# Designing a nanobody against a Granulicella XRE-family regulator

The target is a Granulicella transcriptional regulator with an XRE-family HTH domain.

Target sequence: MNDLRKRNSHAKPHQDVSTRFGQRIKELRTQRNLTQVGMAREFGINRSYISQLERGRKSVSLNTIEILALGLKLSIAELLSGI

Starting nanobody, numbered sequentially along the chain: QVQLVESGGGSVQAGGSLRLSCAASGNADRLGLMGWFRQGPGKEREGVASIIRLFGKTYYTDSVKGRFTISQDNAKNTIYLQMNSLKPEDTAMYFCAGAEEIDLDGNFFSGFKYWGRGTQVTVSS

Backbone model:
């Protein structure tokens, strides 16, 4: 069994899924050199939404996951990787 | 300022087809979500179809799935609604609408602030 504590440097193994998803989104955004404002502009969504999402304060639908994956140019599986 | 102008409405027999167009002008590049709404006699206005312009993702109300297709030509800031297999219950005033931001907490038929004047579609039995 893999040690999730070693692989999840930004999120502890016991954090809820919304927190882990938000940290994944932040990781993907920063890898692309996007600010929250820049991502909001590119995706046509509210910057406050991105901020709340990254802090784990959104319960996202499958449709929302698909939109985020499309904007990040990933499959849904790739977006959810390591969560 | 954004203006939305619908065209293509008219009268058709049940089973027929119509194609609606909506040209957006003014500062229309700021519209991230566009869609079609309709209001039938004695009914509340309802969403029909919407499209996220950046990604081309489309959404439909259940009653039109498989019969109606929303599409876009982003070079012309225009969306279309191809309506096939029309039924008398599709009779309504059809409105083009736009939103600046996609409301990811919503159902892709909310947050619309810009509205056209509407175009009448009448389907006779």
């Amino acid at each position: 069994m893999n040690d999730l504590r070693k692989r999840n440097s930004h999120a502890k193994p016991h954090q809820d899924v919304s927190t882990r998803f938000g940290q994944r989104i932040k990781e993907l955004r920063t890898q692309r050199n996007l600010t929250q404002v820049g991502m909001a502009r590119e995706f046509g969504i509210n910057r406050s939404y991105i901020s709340q999402l990254e802090r784990g304060r959104k319960s996202v639908s499958l449709n929302t996951i698909e939109i985020l994956a499309l904007g990040l140019k990933l499959s849904i599986a790739e977006l959810l990787s390591g969560i | 300022q954004v203006q939305l102008v619908e065209s293509g409405g008219g009268s058709v027999q049940a089973g027929g087809s119509l194609r609606l167009s909506c040209a957006a002008s003014g500062n229309a590049d700021r519209l991230g979500l566009m869609g079609w709404f309709r209001q039938g006699p004695g009914k509340e206005r309802e969403g029909v179809a919407s499209i996220i312009r950046l990604f081309g993702k489309t959404y439909y109300t259940d009653s039109v799935k498989g019969r109606f297709t929303i599409s876009q030509d982003n070079a012309k800031n225009t969306i279309y609604l191809q309506m096939n297999s029309l039924k008398p219950e599709d009779t309504a005033m059809y409105f083009c609408a736009g939103a600046e931001e996609i409301d990811l907490d919503g159902n892709f038929f909310s947050g619309f602030k810009y509205w056209g004047r509407g175009t009448q579609v009448t389907v006779s039995s």

All structures and binding changes here are computed predictions, and none has been checked by measurement.

## CDR3, CDR2 and the target surface from Y49 to I67

Round 1. True or false: E101T/D105E would favor predicted binding over the starting design, our first reference.

Prediction: False; binding is about the same, so the reference stays. In CDR3, T101 trades a hydrogen bond to the target's N46 for packing against G44 and I45. The longer E105 keeps the acidic charge, the salt bridge to target K58 and the contact with Y49.

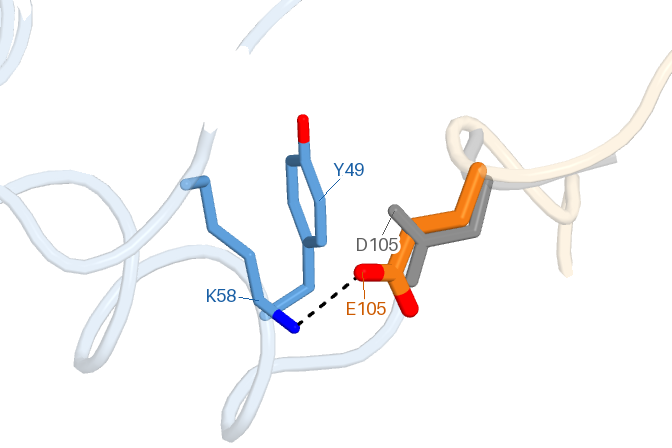
D105E beside target Y49 and K58, with the old side chain gray, the new one orange and target residues blue. Dashes in these pictures mark polar contacts in a single prediction; the description keeps to bonds found in a majority of the models.

Round 2. Is L104H/D105S predicted to be better, worse or a tie?

Prediction: Much worse. The binder's L104 sits among target I45, Y49, T64 and I67, and D105 pairs with K58. The variant cannot be placed reliably, so its contacts are unknown. Losing both a greasy side chain and a charge pair is a plausible cause.

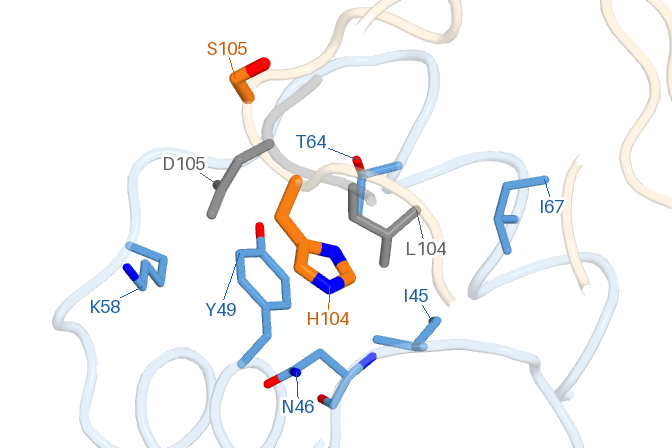
L104H/D105S with target I45, Y49, K58, T64 and I67.

Round 3. Is L54Y/Y59R modelled as a poorer binder than the reference?

Prediction: Yes, far poorer. In CDR2, L54 only grazes the target's E42, while Y59 rests against N63. Again the model settles on no convincing arrangement, leaving no new contacts to explain the drop.

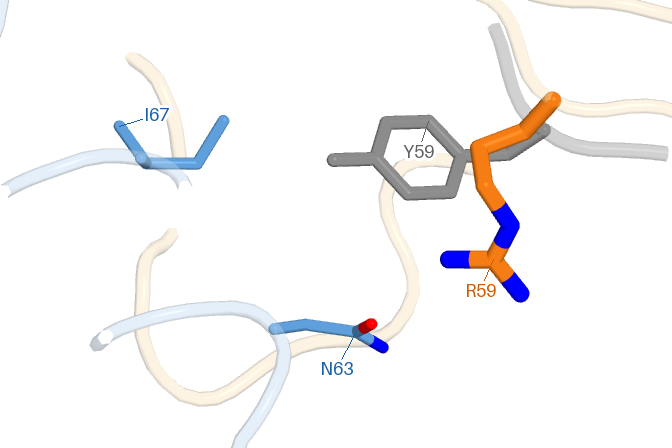
Y59R near target N63 and I67.

Round 4. Does Y59A/L104G push the computed affinity up or down?

Prediction: Down. A59 no longer reaches target N63. G104 makes backbone hydrogen bonds to Y49 and T64 but has no side chain to pack with, and the binder's D105 slips off Y49. Backbone bonding apparently cannot make up for the missing bulk.

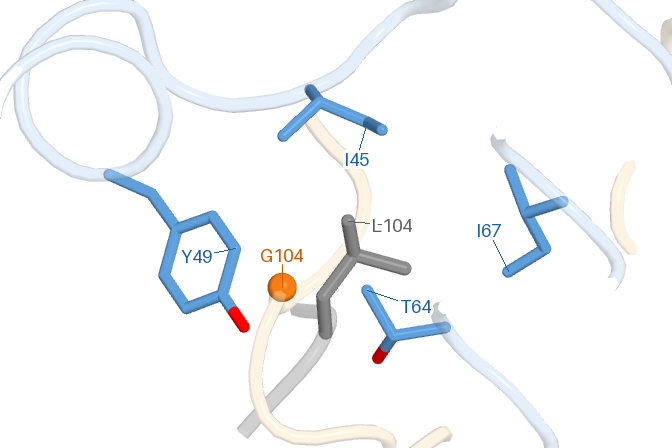
L104G among target I45, Y49, T64 and I67.

## The target's E42, G44 loop and E66

Round 5. Could you say whether L54R/E101Q is a favorable change for predicted binding?

Prediction: Yes, favorable, and it becomes the reference. Where leucine brushed the target's E42, the long, polar R54 donates a hydrogen bond to its backbone. Q101 gives up the bond to N46 and lies against G44 and I45. T101 made that same trade in a tie, which hints that R54 matters, though neither mutation is tested alone.

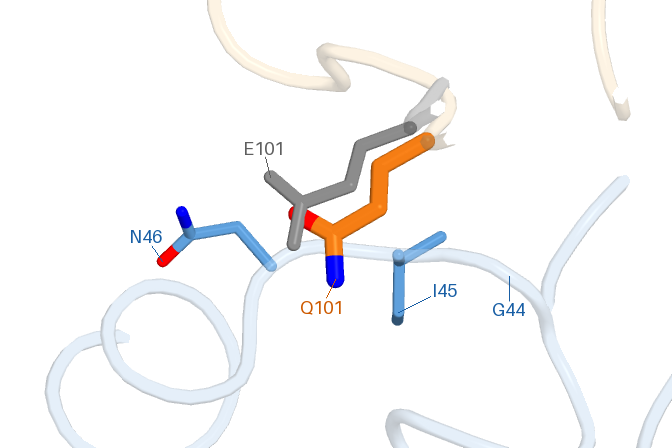
E101Q beside target G44, I45 and N46.

Round 6. Suppose G56D/K57R enters the binder. What happens to its modelled binding?

Prediction: It likely improves, and both mutations carry forward. Like lysine, R57 forms a salt bridge with target E66 and leans on L70. It also packs against I67, while the binder's L104 loses that contact. Arginine's broad tip may suit this mix of charged and hydrophobic neighbors. Position 56 has no lasting contact before or after, so its share is unclear.

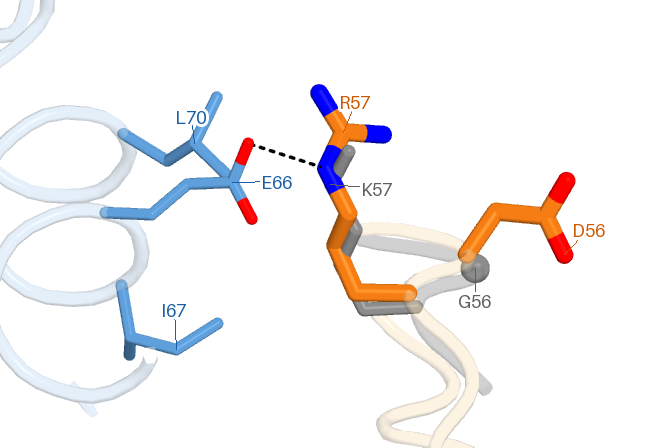
G56D/K57R with target E66, I67 and L70.

Round 7. True or false: I102L/D105R would favor predicted binding over the reference.

Prediction: False; it disfavors binding. L102 keeps the backbone-to-backbone hydrogen bond with target G44 and adds packing on I45. R105, however, loses both Y49 and the K58 salt bridge. Putting a positive charge near that lysine is the likelier problem.

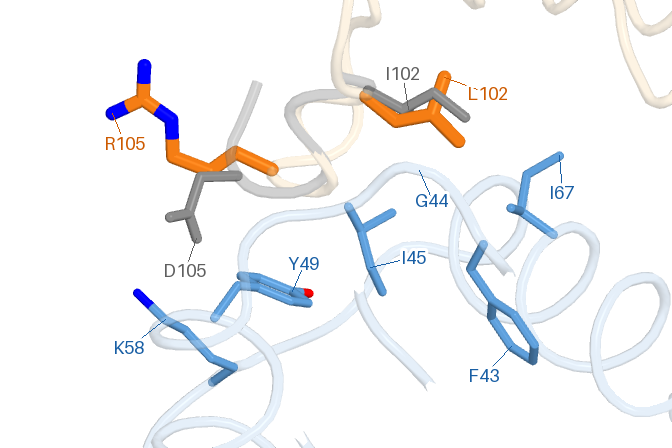
I102L/D105R with target G44, I45, Y49 and K58.

## Around the target's I67

Round 8. How would you tag F55L/E100Y for predicted binding: better, worse or tie?

Prediction: Worse. The binder's F55 spans target I67, L70 and G71. Leucine misses G71, and the binder's R57 shifts its packing from I67 to E66. Position 100 merely skims G44 either way, so the loss probably reflects the missing ring, which can lie close against a glycine.

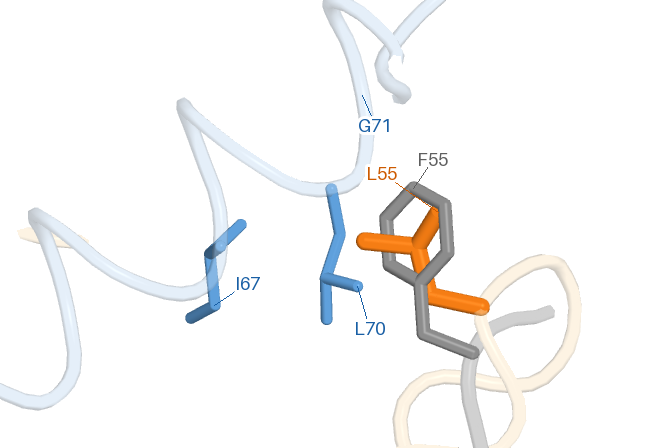
F55L against target I67, L70 and G71.

Round 9. Is F55M/R57S expected to bind more poorly than the reference?

Prediction: Yes, much more poorly. Methionine also covers target I67 and L70 without reaching G71. The short, neutral S57 loses the E66 salt bridge and I67, and hardly meets L70. That extra damage may explain a steeper fall than in round 8.

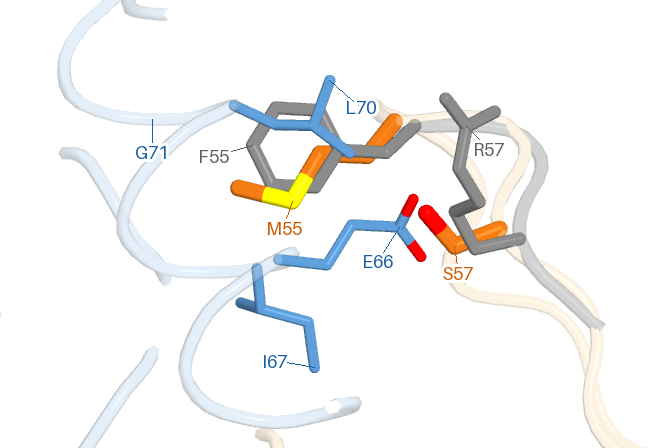
F55M/R57S with target E66, I67, L70 and G71.

Round 10. Which way does I102Y/F108N move the computed affinity?

Prediction: Sharply down. In CDR3, F108 packs against target N63 and I67, whereas the small, polar N108 only brushes N63. Y102 keeps the G44 backbone bond and reaches I67, and the binder's R54 gains a salt bridge to E42. Those gains seem unable to replace the phenylalanine, though the tyrosine may carry its own cost.

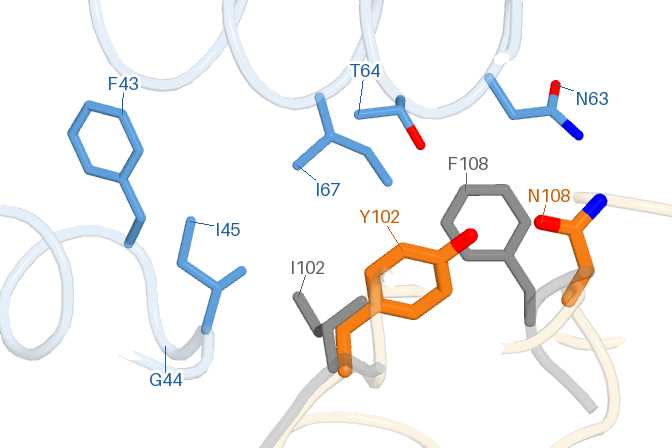
I102Y/F108N with target G44, N63 and I67.

Round 11. Is G32A/I52V a favorable change for modelled binding?

Prediction: Yes, and this is the new reference. In CDR1, A32 makes faint contact with target G44, which glycine did not. In CDR2, V52 packs on I67 just as isoleucine did. These contacts explain little; alanine might stiffen its loop, or valine might fit more comfortably.

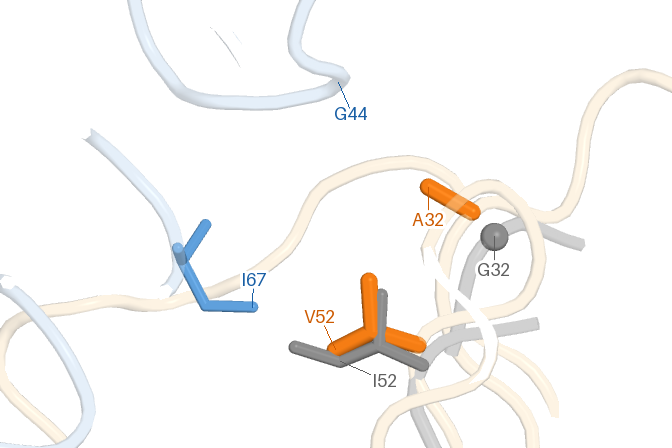
G32A/I52V near target G44 and I67.

## The rim and the target's N63 and Y49

Round 12. Suppose we introduce R30S/E100R. What becomes of predicted binding?

Prediction: Probably little change, and the reference stands. CDR1 position 30 has no stable target contact as either residue, and position 100 only grazes G44 whatever its charge. Both seem too peripheral to matter much.

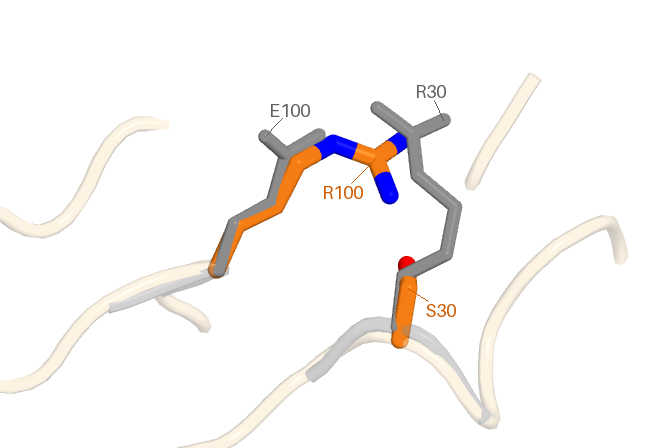
R30S/E100R, with no target residue close enough to draw.

Round 13. True or false: E100R/F108P would favor computed binding.

Prediction: False; it disfavors binding. R100 stays marginal and was tolerated in round 12, which points to P108. Proline loses the ring's packing on target I67 and scarcely meets N63. The binder's F55 and R57 also come off I67, though L104 regains it, so F108 may help organize this patch.

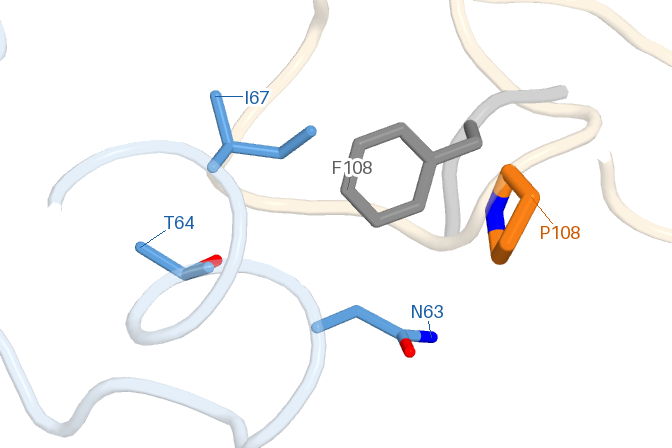
F108P beside target N63, T64 and I67.

Round 14. Better, worse or tie: where does L104R/D105N land in predicted binding?

Prediction: Far worse. R104 leaves leucine's spot among target I45, Y49 and T64 and lies against N46 instead. Uncharged N105 loses the salt bridge and keeps only a glancing touch on Y49 and K58. The site seems to prefer a hydrophobic residue followed by an acid.

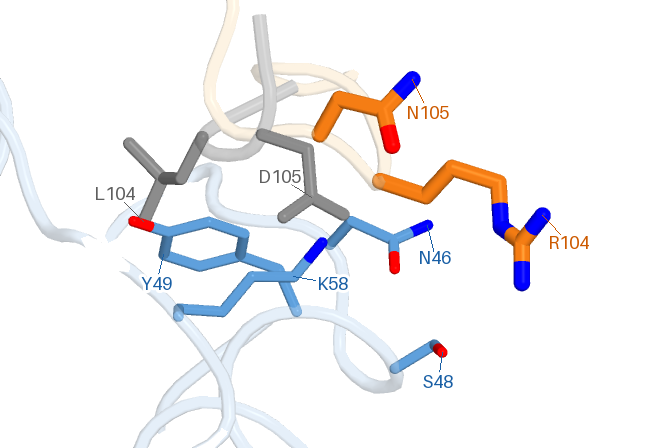
L104R/D105N with target N46, Y49 and K58, the old binder overlaid on the new pose.

Round 15. Is R57P/Y59N a poorer binder than the reference in the model?

Prediction: Yes, by a wide margin. P57 touches target E66, I67 and L70 but cannot form the salt bridge, and it may strain CDR2. N59 replaces tyrosine's packing on N63 with a hydrogen bond. Reaching the same target residues appears insufficient when the chemistry changes.

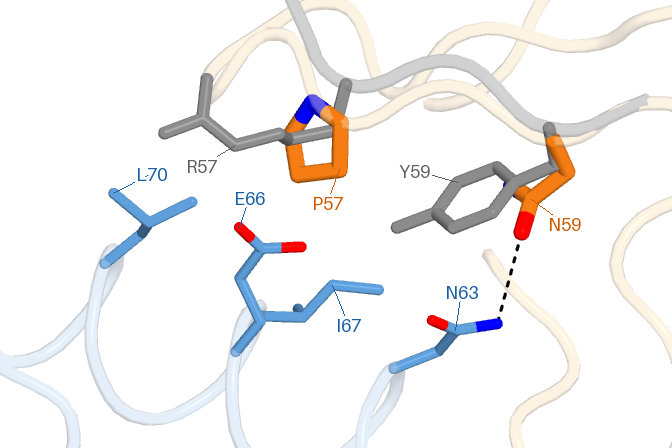
R57P/Y59N with target N63, E66, I67 and L70.

## The target's E42 to I45 stretch

Round 16. Does I102Y/L104W send the expected affinity up or down?

Prediction: A long way down. Y102 swaps the backbone bond with target G44 for a bond to the F43 backbone, and packs on F43, I45 and I67. W104 keeps leucine's partners and adds I67, L68 and a backbone bond to Y49. The richer contacts do not explain the loss; two large rings may crowd a space suited to aliphatic side chains.

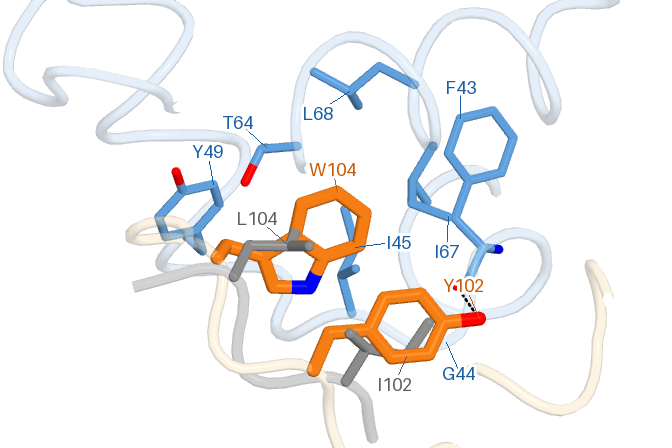
I102Y/L104W with target F43, G44, I45, Y49, I67 and L68.

Round 17. Would you call A32G/R54Y favorable for predicted binding?

Prediction: No, strongly unfavorable. Returning to G32 removes the light touch on target G44, and Y54 only skims E42, without arginine's hydrogen bond to its backbone. Tyrosine here also featured in round 3's large drop, but each time it has a partner mutation that could share the blame.

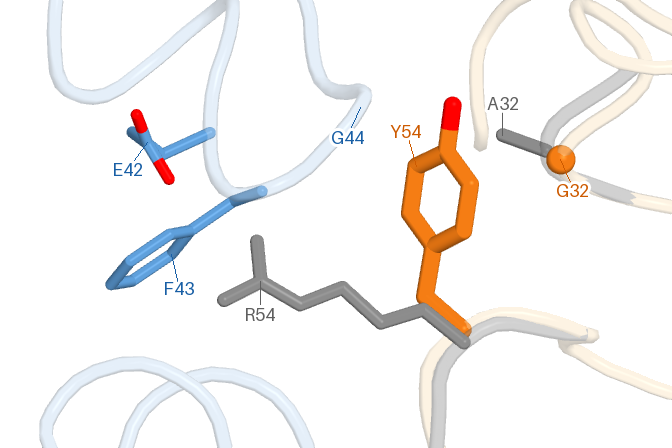
A32G/R54Y near target E42, F43 and G44.

Round 18. Suppose R57K/I102W goes in. What happens to computed binding?

Prediction: It probably weakens a great deal. K57 retains the salt bridge to target E66 and the packing on I67 and L70. W102 keeps the G44 bond and reaches F43, T64 and I67, while the binder's D105 loses its hold on Y49. Lysine worked in earlier references, so the bulky tryptophan is the stronger suspect.

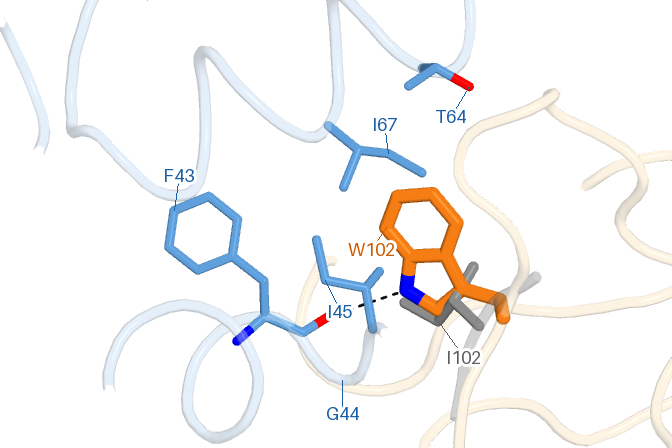
I102W among target F43, G44, I45, T64 and I67.

## What this target wants

The best design overall comes from round 11 and carries G32A/I52V/L54R/G56D/K57R/E101Q. It has a confidently modelled interface and is predicted to bind far better than the start.

Final sequence: QVQLVESGGGSVQAGGSLRLSCAASGNADRLALMGWFRQGPGKEREGVASIVRRFDRTYYTDSVKGRFTISQDNAKNTIYLQMNSLKPEDTAMYFCAGAEQIDLDGNFFSGFKYWGRGTQVTVSS

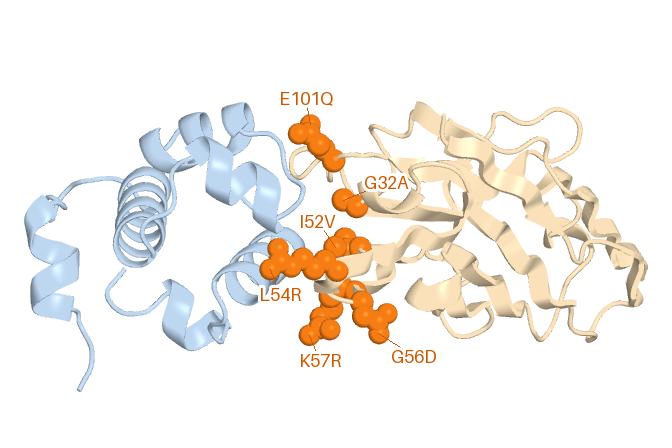
The final complex, with the target pale blue, the binder pale orange and side chains that differ from the start as orange spheres.

The predictions favor hydrophobic cover for the target's I67, L70 and G71, supplied by the binder's V52, F55 and F108, with the rings of Y59 and F108 against target N63. In CDR3, they favor medium aliphatic side chains: I102 bonded through its backbone to target G44, and L104 nestled among I45, Y49 and T64.

Around that core, the favored binder offers R54 to the target's E42 backbone, R57 to E66 and an acid at 105 to K58. A32, D56 and Q101 arrive with predicted gains, though their separate roles are unresolved, and binder positions 30 and 100 look tolerant.

The predictions argue against large aromatics at binder positions 102 and 104, tyrosine at 54, a missing or charged side chain at 104, removing the rings at 55, 59 or 108, and breaking either salt bridge. Since every round pairs two mutations, these preferences are inferences from the overall pattern.